Nanobody variants against tubulin polymerization-promoting protein family member 3

The target is tubulin polymerization-promoting protein family member 3, from a bony vertebrate, and the sequence used may cover only one domain. The site is largely helical and mixes hydrophobic and charged side chains.

Target sequence: MAENADMEQLLTAFRKFAVHGDTKATGKDLTGKNWAKLCKDCKIIDGKNITGTDVDIVFSKVKQKTSRVINYEEFQKALEELAPKRFKGQSKEESRYSQH

Starting nanobody (VHH, 118 residues): QWQLVESGGGLVQAGGSLRLSCTASGFTGAPPLEGWYRQTAGNEREWVAFISLGGRIEYADSVKGRFTISRDNAKNTVYLQMNSLKPEDTAVYYCAALFFSPVLSQHWGQGTPVTVSS

A model of the two together, with the target as the first chain:
Amino acid sequence: MAENADMEQLLTAFRKFAVHGDTKATGKDLTGKNWAKLCKDCKIIDGKNITGTDVDIVFSKVKQKTSRVINYEEFQKALEELAPKRFKGQSKEESRYSQH
Amino acid sequence: QWQLVESGGGLVQAGGSLRLSCTASGFTGAPPLEGWYRQTAGNEREWVAFISLGGRIEYADSVKGRFTISRDNAKNTVYLQMNSLKPEDTAVYYCAALFFSPVLSQHWGQGTPVTVSS
């Protein structure tokens, strides 16, 4: 399976938010705070299908038990956990907005 | 630039079968989620089925046991096999894909009409 531009942009977004804030500029890991900020800024949290609580729960689910951060692989898994909620939840709202 | 193009719609008698196809172009590899919606006149779009990159498949209750979603990665195509069709299945069927860029953004095809006559 060939790589696609979607995955390159995804890695770029991960790294951008992983370095947000001075005290944690490793670029390899994403804190819960920066994960939530990514989800807000990228409109993953939409107030209807995916909430701030949903993204907090998913962060806790995919991180290692003793960790306070997620790596890129865990970040991808978090998005995969959220994807069905976004896909199925857009039937009413998105049909009116996405016709264009 | 990506595109989703549906085909395979048409007129069929109740009890018959159709296979819809959705071919994606302009991107490399399969989107994280792909699937189908349908819309009857005067109503909102209704989710029908999805297939994930990891192979997870889900169906709406109204089509379980009659419809089957599958993917051919070599052709970058998702299929919806619709069997035992009923007049209630009459709708425009839309292919949809969810991409991670912009993160979790959903994209739609143009729609392919399906009419099931009694």

All structures and binding outcomes here are computational predictions, not measurements. Residues are numbered sequentially along each chain rather than by an antibody scheme. Each design mutates the running best, initially the starting nanobody.

1. G35Y replaces a CDR1 glycine that only grazes target Phe87. Predicted affinity is lower, and the nanobody cannot be placed reliably. There is probably too little room here for an aromatic ring.

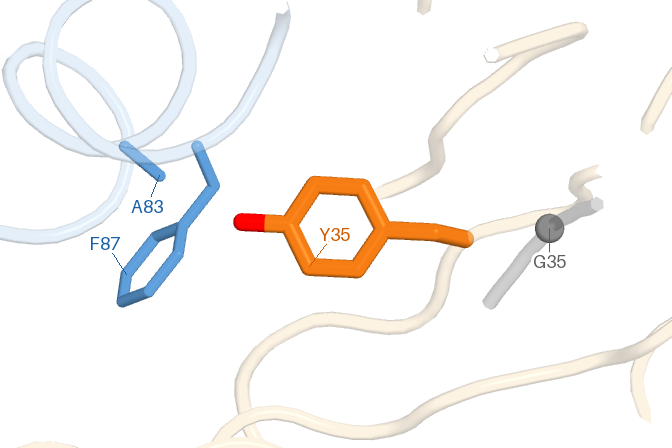
G35Y beside target Ala83 and Phe87, with the old residue gray, the new one orange and target residues blue. Dashes in these pictures mark polar contacts in a single prediction; the text goes by what most predictions agree on, which may be fewer bonds.

2. L33A shortens a CDR1 leucine that rests on target Ala83, Pro84 and Phe87. The prediction is essentially unchanged, so leucine stays. Alanine makes little contact, but the pose shifts and binder Phe50 and Arg56 reach target Ala83 and Pro84, respectively, which may compensate.

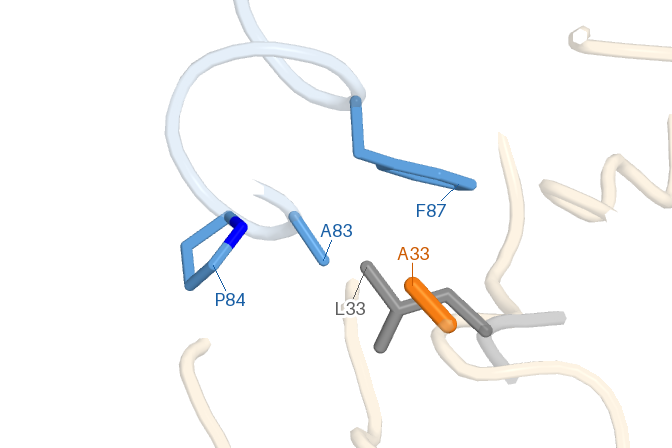
L33A with target Ala83, Pro84 and Phe87.

3. S105W alters a CDR3 serine with no consistent target contact. The design comes out behind in the prediction and has no dependable pose. Lost serine contacts cannot explain this, although the bulky indole may disturb the loop.

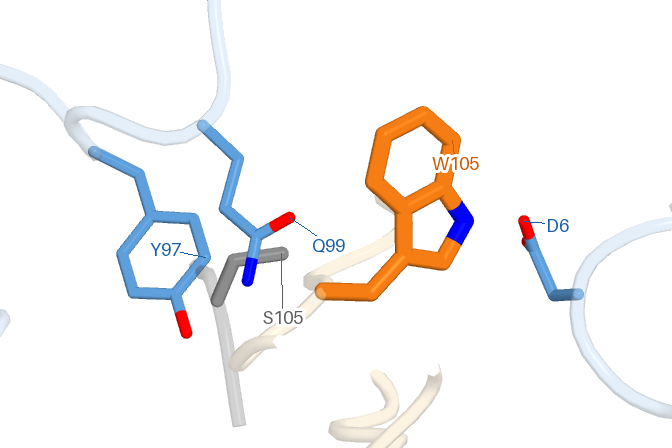
S105W with target Asp6, Tyr97 and Gln99.

4. F50W enlarges a CDR2 ring that lies against target Pro84, Phe87 and Lys88. Predicted affinity falls, and the binding mode becomes uncertain. The space that accommodates phenylalanine may be too tight for tryptophan.

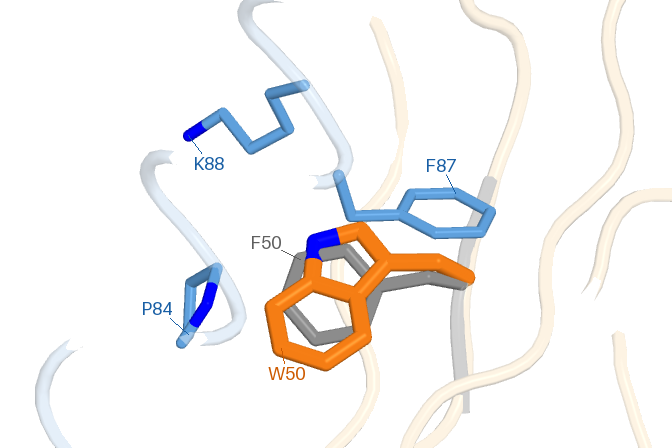
F50W laid onto the earlier pose, with target Pro84, Phe87 and Lys88.

5. L33I swaps the leucine over target Ala83, Pro84 and Phe87 for its isomer. This variant falls behind in the prediction, without a well-defined complex. Since alanine is tolerated, branching next to the backbone is a likelier cause than the loss of leucine's contacts.

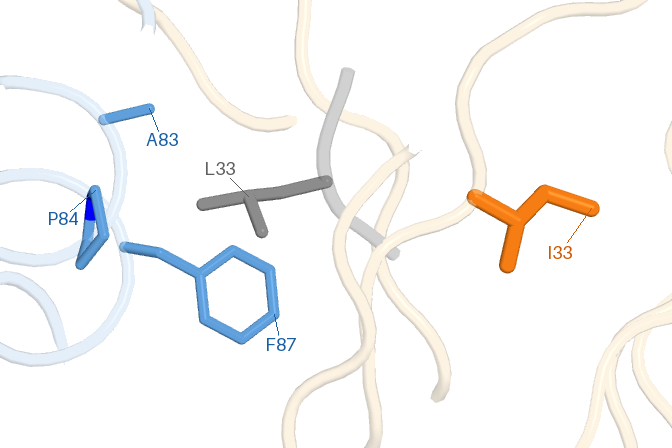
L33I laid onto the earlier pose, with target Ala83, Pro84 and Phe87.

6. V103F replaces a CDR3 valine that touches target Cys42 and Ile44. Predicted affinity is about the same, and valine is retained. The ring keeps both partners and adds target Leu10, Ala13, Leu38 and Leu79, while binder Gln106 loses target Gln90. The contacts do not explain why this wider hydrophobic coverage brings no gain.

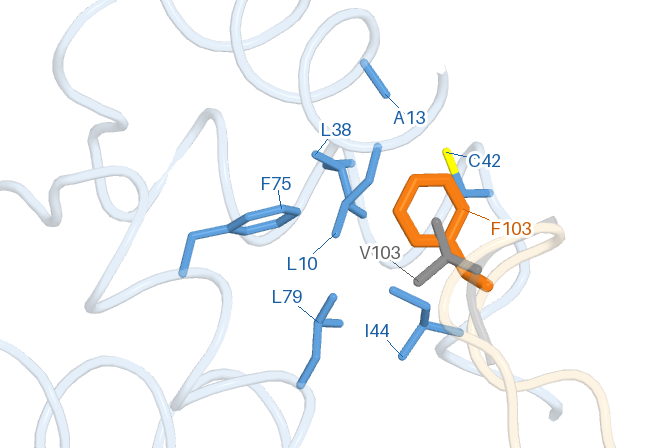
V103F among target Leu10, Ala13, Leu38, Cys42, Ile44 and Leu79.

7. G29T adds a side chain to a CDR1 glycine that brushes target Ala2. The design comes out level in the prediction and is set aside. Threonine only skims target Asp6, which loses its hydrogen bond to the backbone of binder Ser101. The position appears peripheral.

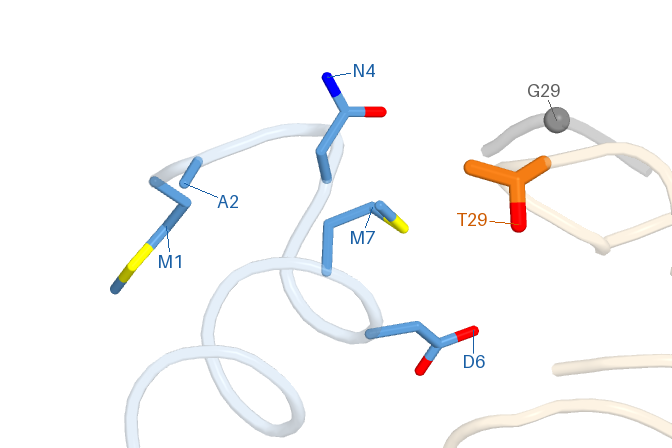
G29T near target Ala2, Asp6 and Met7.

8. V103A trims the valine that contacts target Cys42 and Ile44. Predicted affinity hardly moves, and the running best stands. Alanine touches target Lys43 and its backbone hydrogen-bonds to target Arg86, possibly offsetting the lost hydrophobic contact.

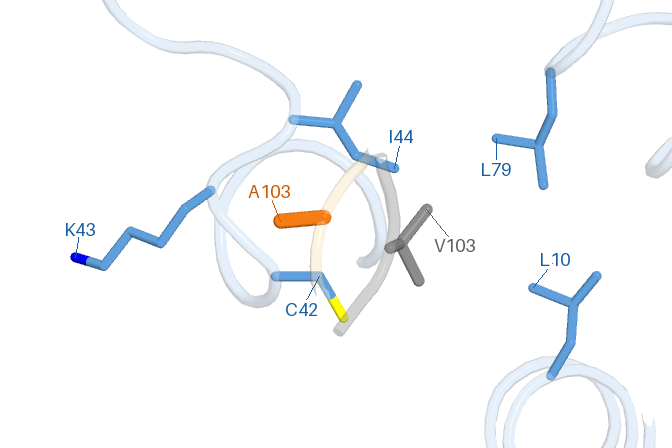
V103A with target Cys42, Lys43 and Ile44.

9. L104G removes a CDR3 side chain that nestles against target Ile44, Ala83 and Arg86, at a position whose backbone also hydrogen-bonds to that arginine. Predicted affinity is lower, and no reliable pose emerges. Glycine probably both removes a hydrophobic anchor and loosens the loop.

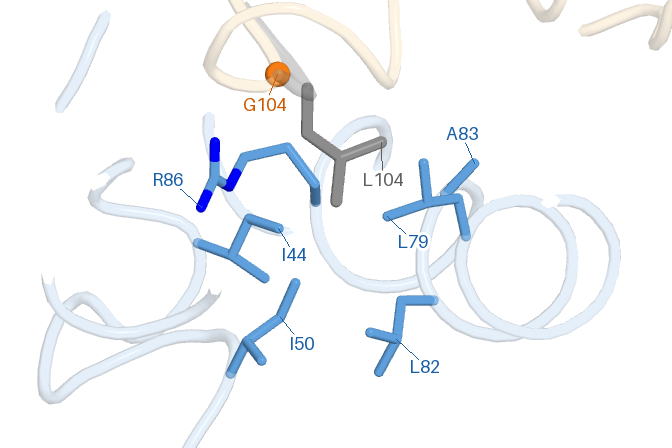
L104G laid onto the earlier pose, with target Ile44, Ala83 and Arg86.

10. P32L replaces a CDR1 proline in marginal contact with target Asp6. The design comes out far ahead in the prediction and becomes the running best. Leucine itself only grazes target Leu10 and Ala83, but the pose shifts. Binder Ser52 gains a hydrogen bond to target Glu80, binder Ala30 meets target Asp6, and binder Phe100 trades target Leu79 for Ala13, while some other CDR3 contacts lapse. Releasing proline's backbone constraint may let the loops seat better.

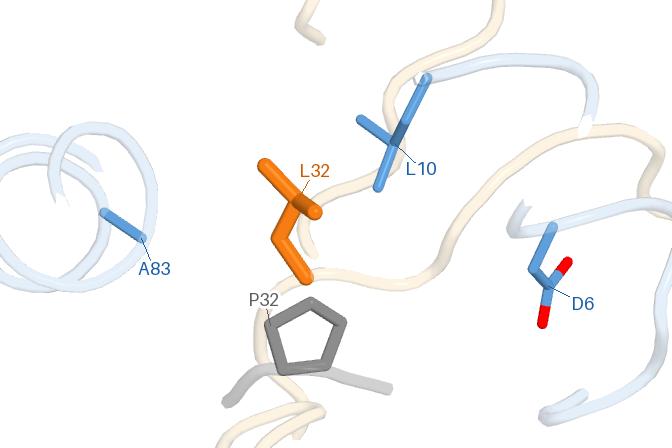
P32L with target Asp6, Leu10 and Ala83.

11. L104D puts a carboxylate in place of the leucine, which now lies against target Ile44 and Arg86 and hydrogen-bonds through its backbone to target Cys42 and Arg86. Predicted affinity is far lower. Aspartate holds no consistent contact, even with the arginine, and binder Tyr37 loses its hydrogen bond to the backbone of target Lys88. Burying a charge beside target Ile44 is probably too costly.

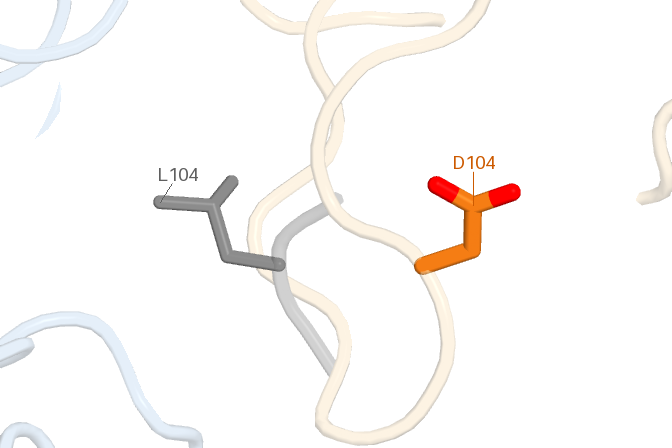
L104D, with the earlier binder laid onto the new pose.

12. L104Y substitutes an aromatic ring for the same leucine beside target Ile44 and Arg86. In the prediction it comes out behind. Tyrosine keeps both partners and reaches target Ile50, but the backbone hydrogen bond with target Cys42 disappears. The larger ring may push the loop out of register.

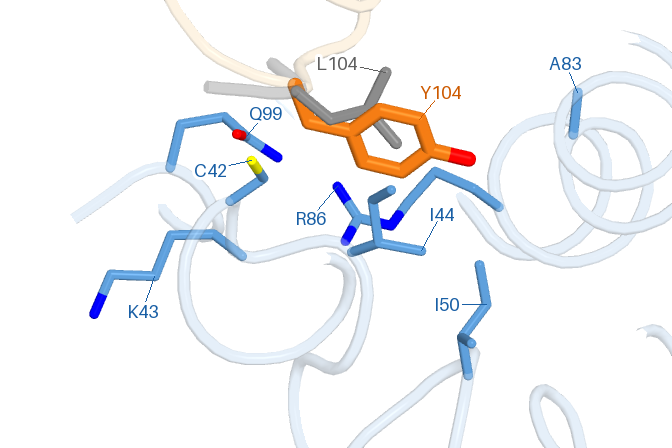
L104Y with target Cys42, Ile44, Ile50 and Arg86.

13. P102G replaces a CDR3 proline that lightly touches target Cys42. Predicted affinity is higher, making P32L+P102G the running best. The glycine backbone hydrogen-bonds to target Gln9. Binder Leu32, Leu53 and Phe100 gain contacts with target Leu79, Met7 and Gln9, respectively, although binder Trp47 leaves target Phe87. Glycine offers an amide hydrogen and a flexibility that proline lacks, which likely helps the loop fit.

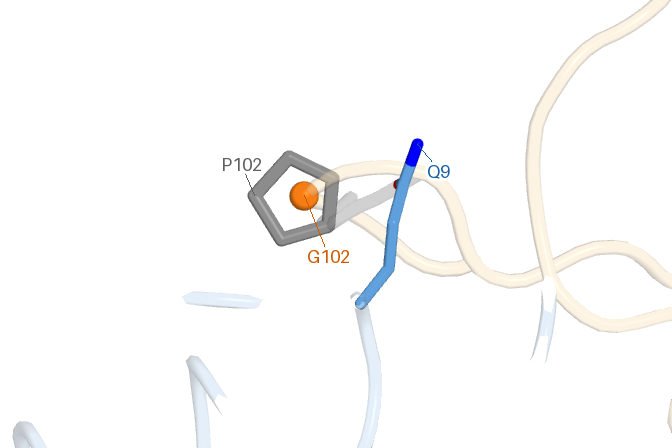
P102G with target Gln9.

14. S52T adds a methyl group to the CDR2 serine that hydrogen-bonds to target Glu80. The two designs are about even in the prediction, so serine remains. Threonine preserves the bond and leans on target Glu80 and Pro84, while binder Ala96 loses target Phe87. The shared hydroxyl may be what matters.

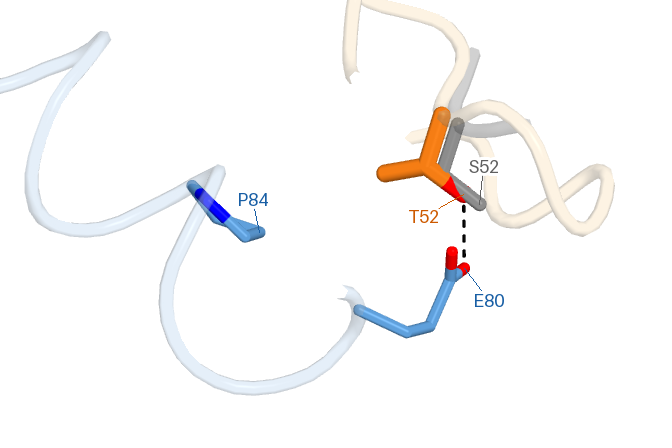
S52T with target Glu80 and Pro84.

15. L33A, now on the P32L+P102G background, again shortens the leucine covering target Ala83, Pro84 and Phe87. Predicted affinity is similar, and the mutation is not kept. As before, binder Phe50 and Arg56 pick up target Ala83 and Pro84, suggesting that neighbors can cover for a smaller residue.

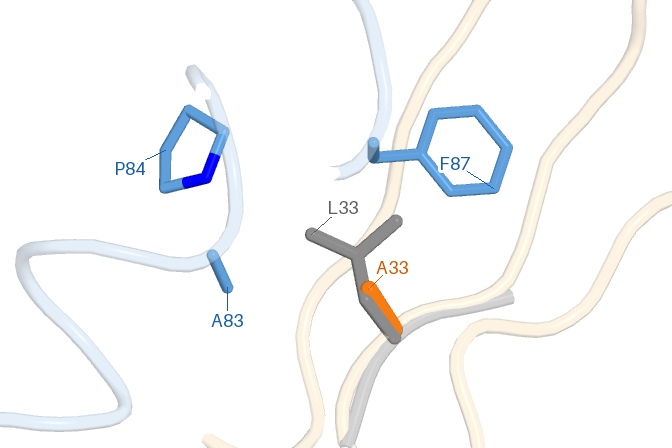
L33A beside target Ala83, Pro84 and Phe87.

16. S105K replaces the CDR3 serine, here in faint contact with target Arg86. The prediction shows no clear change, and serine is kept. Lysine likewise only skirts the arginine. Its flexible chain may escape toward solvent in a way that tryptophan's rigid ring cannot.

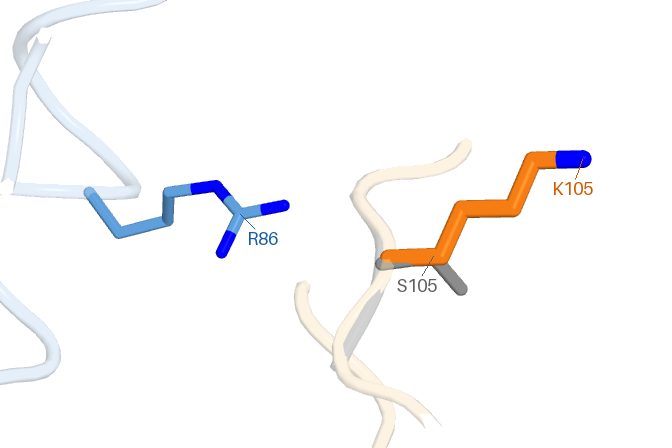
S105K with target Arg86.

17. V103L lengthens the valine, which now sits against target Cys42 and Lys43. The design comes out far behind in the prediction. Leucine retains only target Cys42, the pose shifts, binder Ala30 and Leu32 lose target Leu10, and binder Ser52 loses its bond to target Glu80. Size alone is a poor explanation, since phenylalanine is tolerated in the starting nanobody. The reseated loops may be more sensitive to shape here.

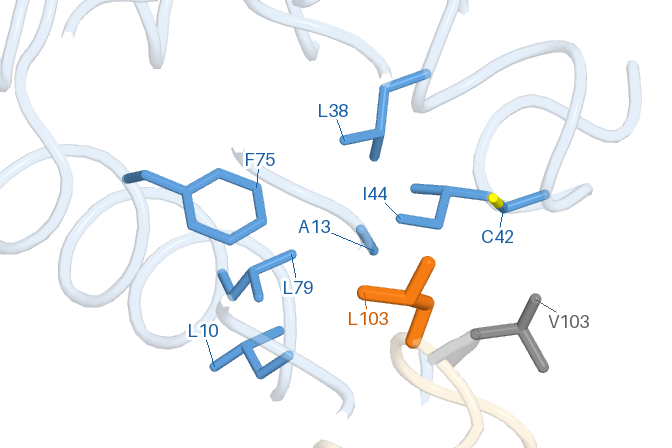
V103L, with the earlier binder laid onto the new pose, near target Leu10, Cys42, Ile44 and Leu79.

18. F99V shrinks a CDR3 phenylalanine that has no persistent target partner. Predicted affinity holds steady, leaving the running best in place. Valine also makes no lasting contact, consistent with a side chain outside the interface.

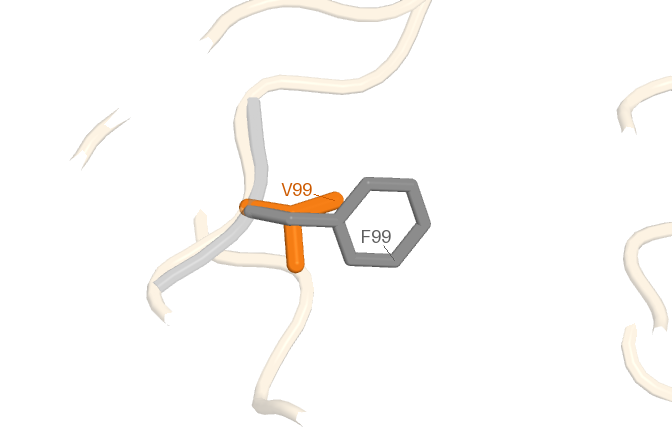
F99V, with no target residue near enough to draw.

19. P31I replaces a CDR1 proline that lacks any regular target contact. It comes out level in the prediction and is not carried forward. Isoleucine also stays clear of the target, though binder Arg56 gains contact with target Pro84. The benefit of removing a proline appears to depend on its position.

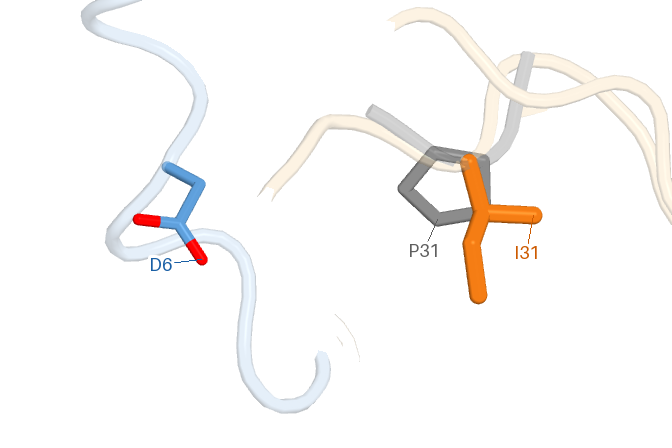
P31I with target Asp6.

The overall best design is P32L+P102G. Its predicted affinity is far higher than that of the starting nanobody, and its interface is modelled with confidence.

Final sequence: QWQLVESGGGLVQAGGSLRLSCTASGFTGAPLLEGWYRQTAGNEREWVAFISLGGRIEYADSVKGRFTISRDNAKNTVYLQMNSLKPEDTAVYYCAALFFSGVLSQHWGQGTPVTVSS

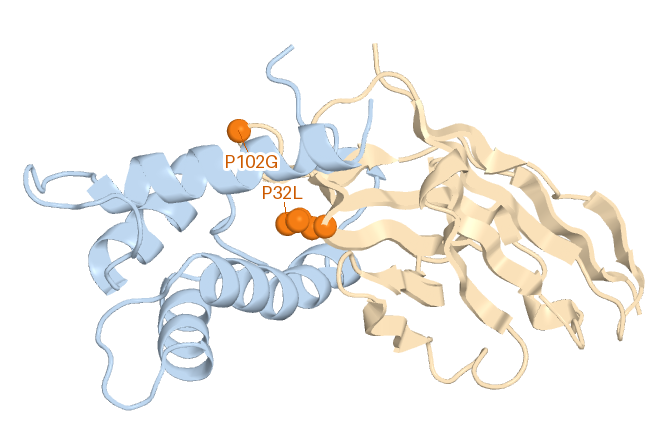
The final complex, with the target pale blue, the binder pale orange and the residues changed by P32L+P102G as orange spheres.

The predictions favor a binder that covers two neighboring patches. On the first, binder Leu33, Tyr37, Phe50 and Leu98 surround target Ala83, Pro84, Arg86 and Phe87. They are flanked by a salt bridge from binder Glu58 to target Lys88 and by a serine or threonine at binder position 52 that bonds to target Glu80. On the second, binder Leu32 and Phe100 meet target Leu10, while binder Val103 and Leu104 follow target Cys42 to Ile44. Several of these roles rest on modelled contacts alone.

Among the binder positions varied, the predictions prefer leucine at 32 and glycine at 102 over proline, and leucine at 104 over glycine, aspartate or tyrosine. They favor keeping Gly35, Phe50 and Val103, accept leucine or alanine at 33, and are indifferent to the substitutions tried at 29, 31 and 99. They argue against larger aromatic rings at 35, 50 and 105, isoleucine at 33, and leucine at 103 in the final background.